# Side-chain swaps in a minibinder against a Nocardia immunity protein

The target is the Immunity protein 35 domain-containing protein from Nocardia.

Target sequence: MDIHAYPTDARTPVDREEAIRIAAEHLPGEIPETDRHIVEFADGFTVFDVRPLHAPSDRPIPVGGSVHVIDKETGAVSFWPTYPSDLIAAQYALMRESGRLIVEANWPDPD

Starting binder sequence: SNFYIYALFPVSLDVHERYLNTGKLMPFKEFRRRYRKNFRNFVIKYAKKEGEKLSEKEIDKYTEEAMESFYDNFKGAAKYMKPDKR

Predicted structure:
Amino acid sequence: MDIHAYPTDARTPVDREEAIRIAAEHLPGEIPETDRHIVEFADGFTVFDVRPLHAPSDRPIPVGGSVHVIDKETGAVSFWPTYPSDLIAAQYALMRESGRLIVEANWPDPD
Amino acid sequence: SNFYIYALFPVSLDVHERYLNTGKLMPFKEFRRRYRKNFRNFVIKYAKKEGEKLSEKEIDKYTEEAMESFYDNFKGAAKYMKPDKR
């Protein structure tokens, strides 16, 4: 399995403040009423949004489906299944060490 | 906290493995049938964590919403996990 990462305008090495900015500017689903959880690990930051149960009643509960990773050295963003952050951190390190972390030149075309 | 991630991790694992193996996203009707119990249990546990008492109708409503939200989010992310032209 290869991990595909996409470029951003991040200032590197990415610190927590820059990770917050990249998430706001580049990640889909900046959804009002969500709590954004950013967890740092050795190689990057995981970003996960969740909506509190008591958010406005005519919107669905936003849960899971994807977790994002922002790389500290490249600022590139990858898309992950909703896995625990410590599992993502371990797999991310393995994919980088094995040359399976592919930094793409461009984001995929919009649909 | 990672509570909702751990509660739904088995669903994420199954859906992701199927997508990687087949190149196709499971249809929503099949997804709902397979995982409704997981999402219902998640809603019940989440409400308990938040100190909320939910009626059966509310549990059913939130269960459907959680399944739809998870599925839509994964569908939106899937093309970034396996770009077609690579």

All structures and binding effects here are model predictions, so experiments might show something different.

## Round 1: Y4K, E52K and S69M

In the starting binder, Tyr4 rests on target Phe48 and Val50, Glu52 hydrogen-bonds to target His54, and Ser69 bonds to the target backbone at Ile61 and Val63.

Together, the swaps are expected to reduce affinity, so the starting design remains the parent sequence. Lys4 moves to target Ile61, Lys52 only grazes target Ser57, and Met69 meets target Pro62. Lost aromatic packing and lost hydrogen bonds may both contribute.

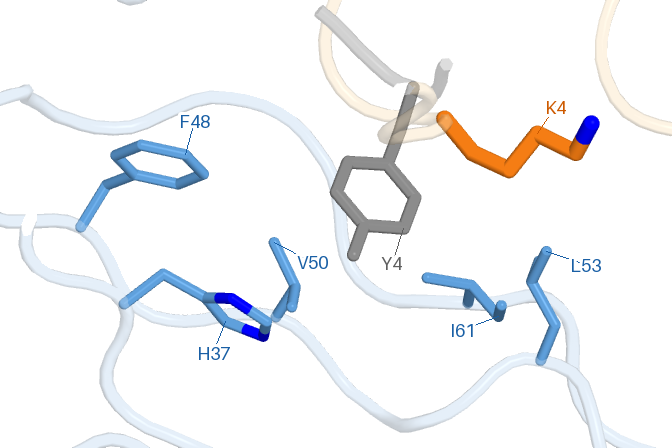
Y4K near target Phe48, Val50 and Ile61, with the old side chain in gray, the new one in orange and target residues in blue. Dashes in these pictures mark polar contacts in a single prediction; the description keeps to bonds found in a majority of the models.

## Round 2: S12A

Ser12, in the binder's first helix, lies against target Thr82 and Tyr83 and hydrogen-bonds to the Thr82 backbone.

Predicted affinity is about the same, and the swap is not kept. Alanine touches both residues without the bond, suggesting that the hydroxyl adds little.

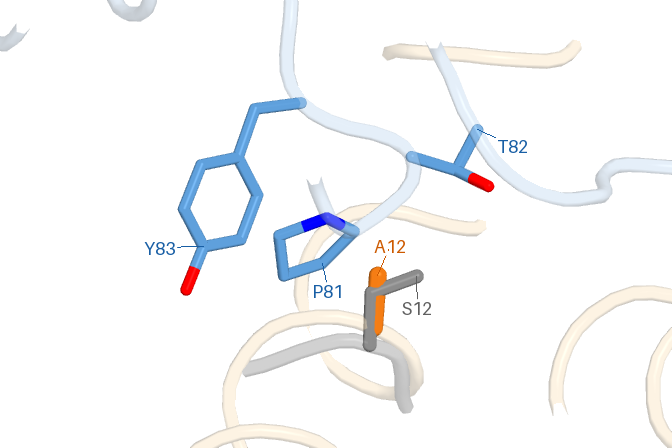
S12A beside target Pro81, Thr82 and Tyr83.

## Round 3: S12A, L20M and S69Y

S12A returns with two other swaps. Binder Leu20 touches target Met1, while Ser69, in the third helix, bonds to the backbone of target Ile61 and Val63.

This variant is predicted to bind more tightly and becomes the parent sequence. Ala12 and Met20 keep their packing partners. Tyr69 spreads across target Thr34, Pro62, Val63 and Gly64 and hydrogen-bonds to the Asp49 backbone. A broad ring with a polar tip plausibly suits this site, although the swap is not tested alone.

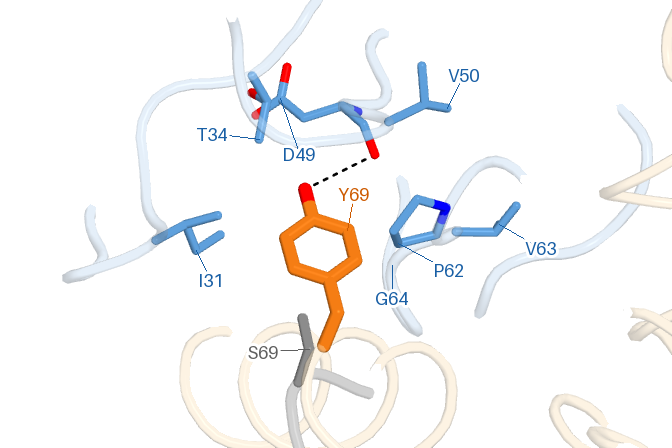
S69Y among target Thr34, Asp49, Pro62, Val63 and Gly64.

## Round 4: N73M and Y80W

In the binder's third helix, Asn73 hydrogen-bonds to target Gly65 and Ser66, and Tyr80 nestles among target Tyr6, Phe79, Trp107 and Pro108.

The pair is predicted to destabilize the complex greatly and is dropped. Met73 touches target Ile31 and Gly64 but makes none of asparagine's bonds. Binder Trp80 exchanges target Trp107 for Pro28. Either the missing polar network or a poorer fit of the larger ring could be responsible.

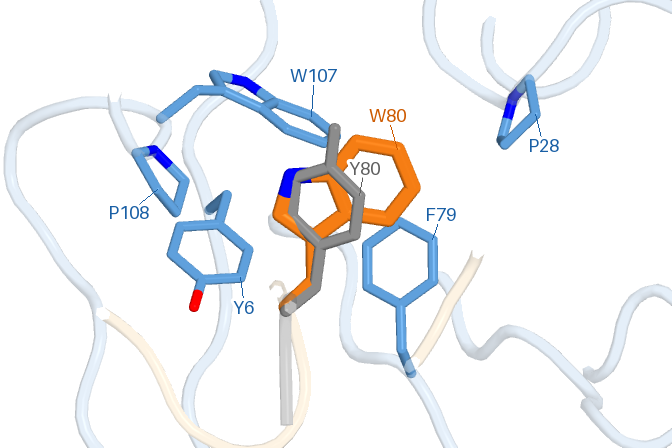
Y80W with target Tyr6, Pro28, Phe79, Trp107 and Pro108.

## Round 5: Y62F and Y80T

Binder Tyr62 leans on target Arg59 and Pro60, while binder Tyr80 occupies the aromatic cluster around target Trp107.

Much weaker binding is predicted, and the parent sequence stays. The binder cannot be placed reliably, so its new contacts are unknown. Threonine removes an entire ring and phenylalanine only a hydroxyl, which makes Y80T the likelier cause on chemical grounds.

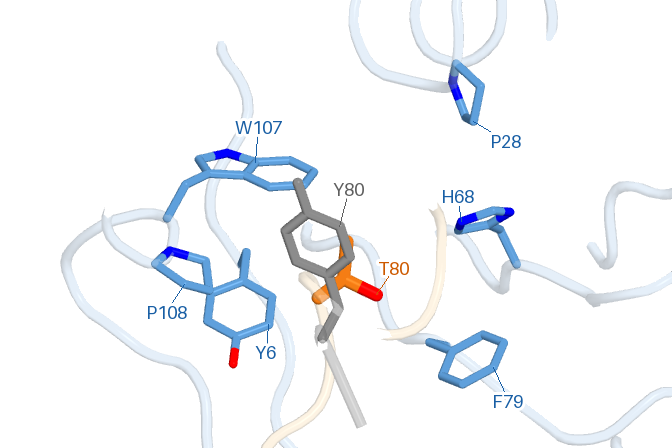
Y80T with target Tyr6, Phe79, Trp107 and Pro108.

## Round 6: N73Y

The amide of binder Asn73 forms hydrogen bonds with the target loop at Gly65 and Ser66.

Tyrosine leaves expected affinity essentially unchanged and is not adopted. It lies against that loop and bonds to the backbone of target Val67 and Trp80, so one set of polar contacts may compensate for another.

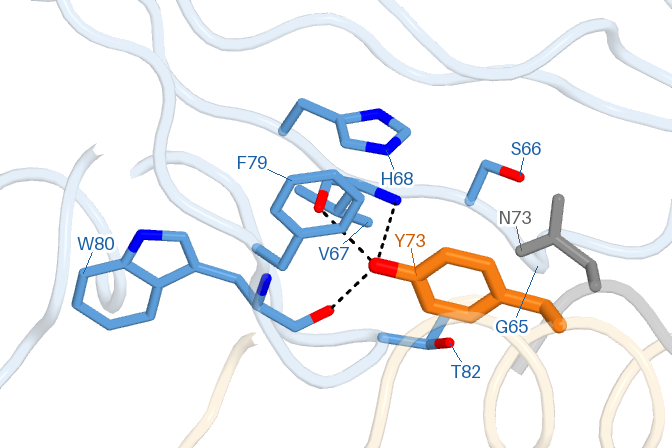
N73Y near target Gly65, Ser66, Val67 and Trp80.

## Round 7: M20I, Y62T and Y69I

Binder Met20 touches target Met1, Tyr62 covers target Arg59 and Pro60, and Tyr69 reaches from target Val63 to Thr34 and the Asp49 backbone.

The combination is expected to reduce affinity and is set aside. Ile20 still meets target Met1, but Thr62 has no lasting partner and Ile69 retains only target Val63. These shorter, branched side chains probably cannot span the gaps the tyrosines fill.

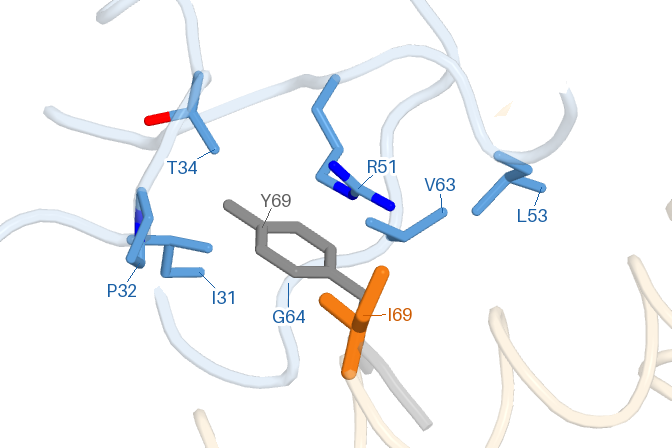
Y69I near target Thr34, Val63 and Gly64.

## Round 8: F70L

Phe70, in the binder's third helix, lies over target Gly64 and Gly65 and shares a backbone hydrogen bond with the latter.

The complex is predicted to be about as stable as before, so Phe70 stays. Leucine merely brushes target Thr82, but new backbone bonds from binder Glu50 and Phe74 to target Arg59 and Ser66 may offset the loss.

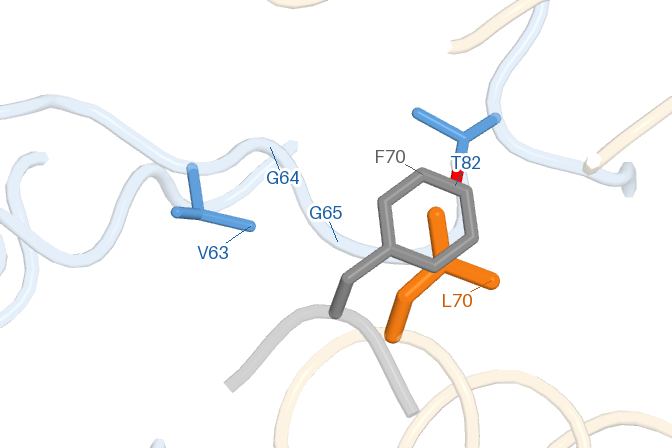
F70L beside target Gly64, Gly65 and Thr82.

## Round 9: H16V, V43I and Y46R

Binder His16 touches target Met1 and Pro81 and hydrogen-bonds to Tyr83. In the binder's second helix, Val43 meets target Pro60, and Tyr46 lies along target Arg59 to Ile61.

A large drop in affinity is predicted, and none of the swaps is kept. Val16 retains only target Pro81, Ile43 loses steady contact, and Arg46 shifts to target Arg51, Pro52 and Leu53. The missing histidine bond and the rearranged loop contacts are both plausible causes.

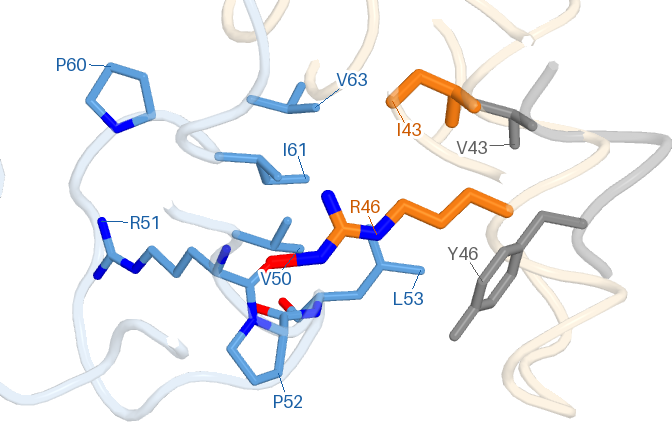
Y46R and V43I near target Arg51, Leu53, Pro60 and Ile61.

## Round 10: M81F

Met81, at the end of the binder's third helix, rests on the target strand formed by Phe79, Trp80 and Pro81.

With phenylalanine, the design is predicted to bind more weakly, so methionine stays. The ring touches the same residues, but binder Ala12 loses its packing and His16 its hydrogen bond with target Tyr83. The rigid bulk may nudge the first helix out of position.

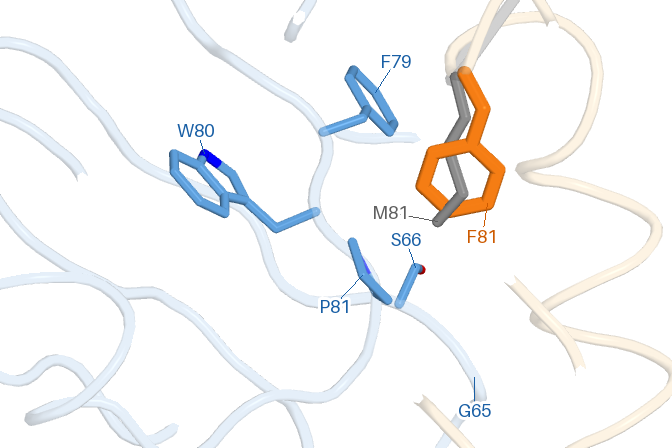
M81F against target Phe79, Trp80 and Pro81.

## Round 11: F42L, K79N and M81L

Binder Phe42 contacts target Ile61, Lys79 forms a salt bridge with target Asp111, and Met81 spans target Phe79 to Pro81.

These swaps are predicted to destabilize the complex and are discarded. Leu42 has no persistent contact, Asn79 keeps a bond to the target Asp109 backbone but loses the salt bridge, and Leu81 reaches only target Phe79. Each gives something up, so the cost may be shared.

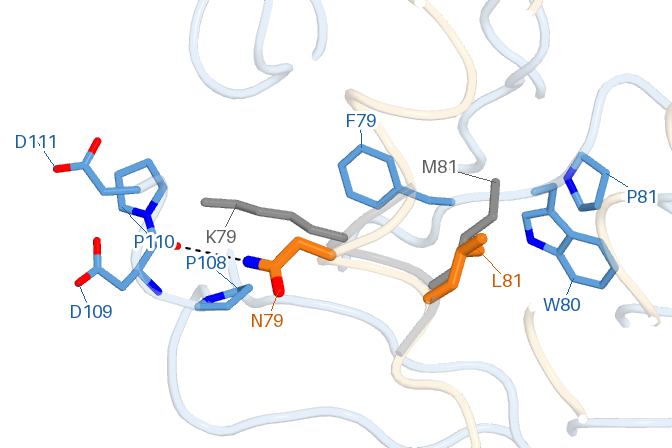
M81L and K79N with target Phe79, Pro81, Asp109 and Asp111.

## Round 12: I5S and L8I

In the binder's first helix, Ile5 sits against target Phe48, Thr82 and Pro84, while Leu8 skims target Val63.

Predicted binding hardly changes, and the parent sequence is retained. Ser5 touches only target Pro84, Ile8 grazes target Thr82, and binder Asn2 gains a bond to the target Ser85 backbone. Bulk at position 5 appears dispensable.

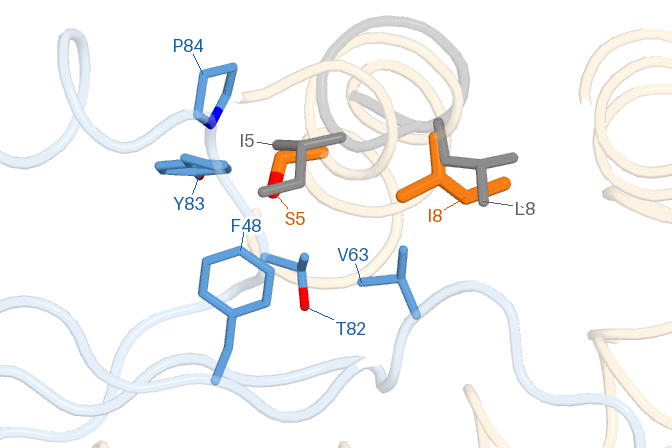
I5S and L8I near target Phe48, Val63, Thr82 and Pro84.

## Round 13: A77P

Ala77, within the binder's third helix, sets its methyl group against target Phe79.

Proline is expected to reduce affinity and is rejected. It keeps that contact and adds target Ser66, so the contacts do not explain the result. Proline lacks the backbone amide hydrogen that a helix relies on and may strain this segment.

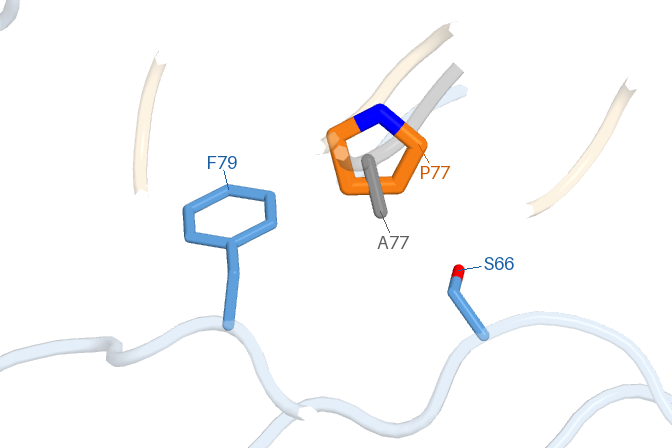
A77P beside target Ser66 and Phe79.

## Round 14: A12M, H16W and Y46I

Binder Ala12 touches target Thr82 and Tyr83, and His16 hydrogen-bonds to that same tyrosine. Binder Tyr46 covers target Arg59 to Ile61 and bonds to the Arg59 backbone.

The variant is predicted to bind far more weakly and goes no further. Met12 gains no partners, Trp16 keeps only target Pro81, and Ile46 only target Ile61. As in round 9, positions 16 and 46 change together, so either or both may account for the loss.

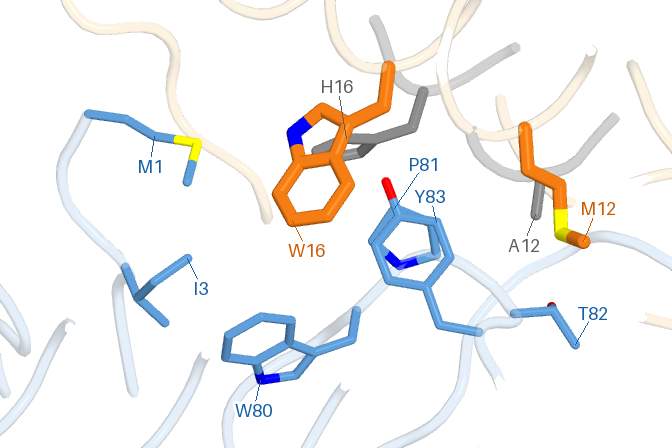
H16W and A12M with target Met1, Pro81, Thr82 and Tyr83.

## Round 15: I5A and E52L

Binder Ile5 contacts target Phe48, Thr82 and Pro84. Glu52, in the loop between the binder's second and third helices, has no steady partner in the parent sequence.

The pair is expected to enhance affinity greatly, and both swaps are carried forward. Ala5 keeps only target Pro84, and Leu52 lightly touches target Arg59 and Ile61. Elsewhere, binder Tyr4, Phe42 and Glu65 gain contacts with target Thr82, Val63 and Leu53, respectively. The swapped residues' own contacts hardly explain so large a gain; the binder may settle into a better overall fit.

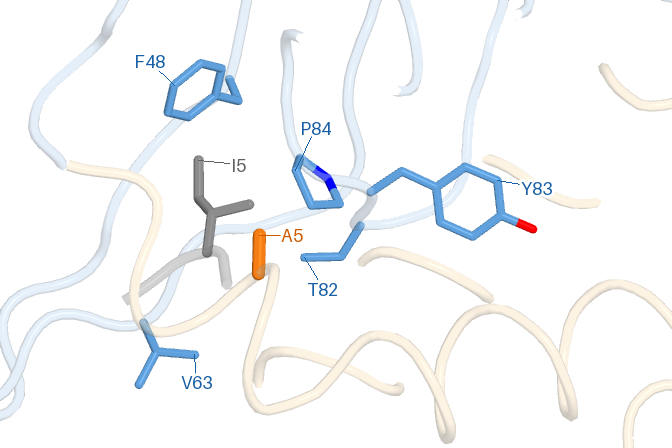
I5A near target Phe48, Thr82 and Pro84.

## Round 16: F70W and K79R

In the new parent sequence, Phe70 rests on target Thr82, and Lys79 only brushes target Tyr6 and the tail from Asp109 to Asp111.

No appreciable change in affinity is predicted, and neither swap is kept. Trp70 hydrogen-bonds to target Thr82, while Arg79 bonds to the target Asp109 backbone and forms a salt bridge with Asp111. Contacts lost at binder Phe42, Asn73 and Phe74 may cancel these gains.

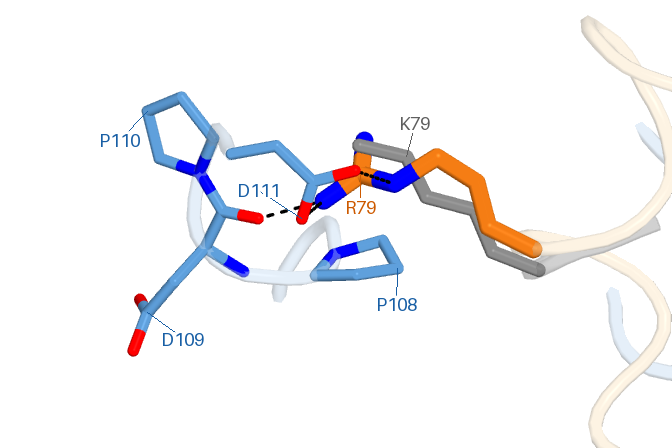
K79R beside target Asp109, Pro110 and Asp111.

## Round 17: N2E

Asn2, just ahead of the binder's first helix, touches target Pro84.

Glutamate is predicted to stabilize the complex and joins the parent sequence. It lies against target Phe48, Pro84 and Ser85 and hydrogen-bonds to both the backbone and side chain of Ser85. That serine begins a target helix, where exposed backbone amides commonly favor a negative charge, which may explain the benefit.

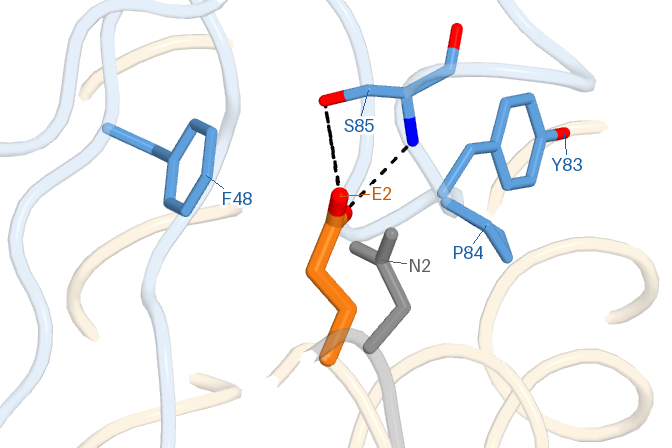
N2E with target Phe48, Pro84 and Ser85.

## Round 18: Y6F, A66G and M81L

Binder Tyr6 hydrogen-bonds to target Asp86, Ala66 grazes target Leu53 and Val63, and Met81 lies on target Trp80 and Pro81.

Affinity is expected to fall sharply, so the parent sequence stands. Phe6 loses the bond, Gly66 keeps the same faint contacts, and Leu81 again reaches only target Phe79. Beyond the lost interactions, flexible glycine may loosen the third helix.

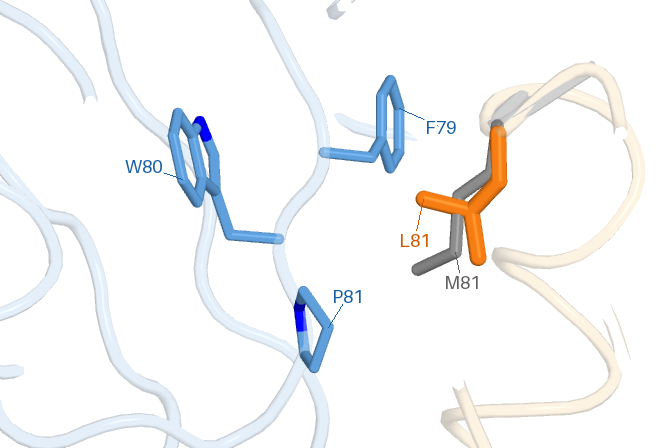
M81L against target Phe79, Trp80 and Pro81.

## Round 19: L54A and Y62I

Leu54, in a binder loop, just reaches target Ile61. Binder Tyr62 contacts target Leu53, His54, Ala55 and Ile61 and bonds to the Ala55 backbone.

The variant is predicted to bind about equally well and is not adopted. Ala54 makes no lasting contact, but Ile62 preserves most of the packing, and binder Leu52 settles onto target Ile61. Nonpolar contact seems sufficient at position 62 in this setting.

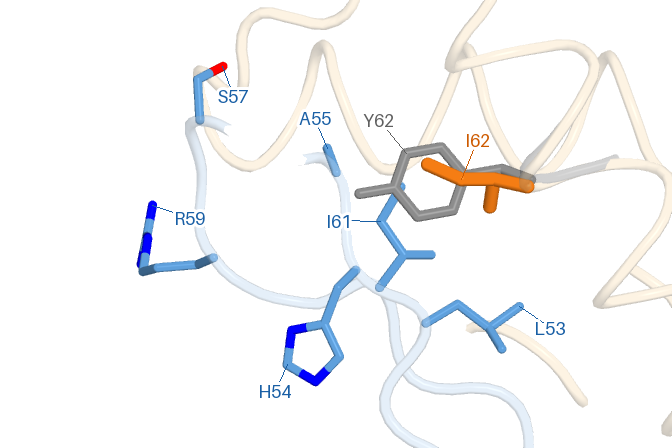
Y62I among target Leu53, His54, Ala55 and Ile61.

## The resulting design: N2E, I5A, S12A, L20M, E52L and S69Y

The best design overall comes from round 17 and includes the swaps from rounds 3 and 15. It is predicted to bind far more tightly than the start, with a confidently modelled interface.

Final binder sequence: SEFYAYALFPVALDVHERYMNTGKLMPFKEFRRRYRKNFRNFVIKYAKKEGLKLSEKEIDKYTEEAMEYFYDNFKGAAKYMKPDKR

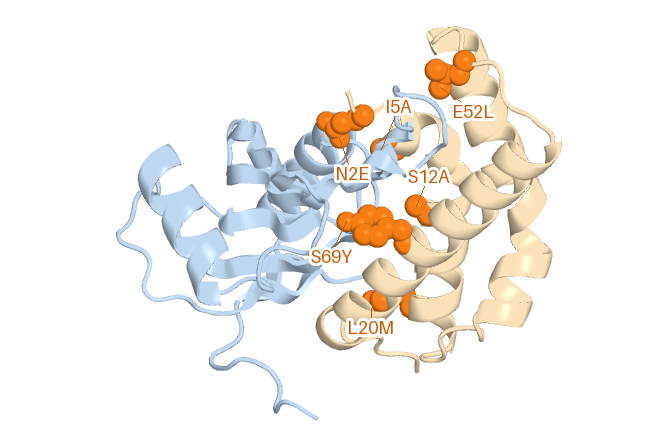
The whole final complex, with the target in pale blue, the binder in pale orange and side chains that differ from the start as orange spheres.

## What this target wants from a binder

The predictions favor tyrosines that combine broad packing with hydrogen bonding: binder Tyr69 across the target loop around Val63, and binder Tyr80 in the cluster around target Trp107. They also favor keeping binder Tyr46 against target Ile61, along with the bonds from binder Tyr6 and His16 to target Asp86 and Tyr83. A small residue at position 5 paired with leucine at 52 gives the largest predicted gain. All these preferences come from combined swaps, so individual contributions remain uncertain.

Single swaps give firmer guidance. The predictions favor glutamate at binder position 2, facing target Ser85, flexible methionine over phenylalanine at 81, and alanine over proline at 77. Position 12 accepts serine or alanine, 70 tolerates leucine, and 73 accepts asparagine or tyrosine, both of which bond to the target backbone.

The computed results argue against proline and possibly glycine within the third helix, against shortening the tyrosines at 46, 69 and 80, and against giving up the polar contacts at 6, 16 and 73 without replacement. Extra bulk or an extra bond offers little predicted benefit when contacts elsewhere are lost in exchange.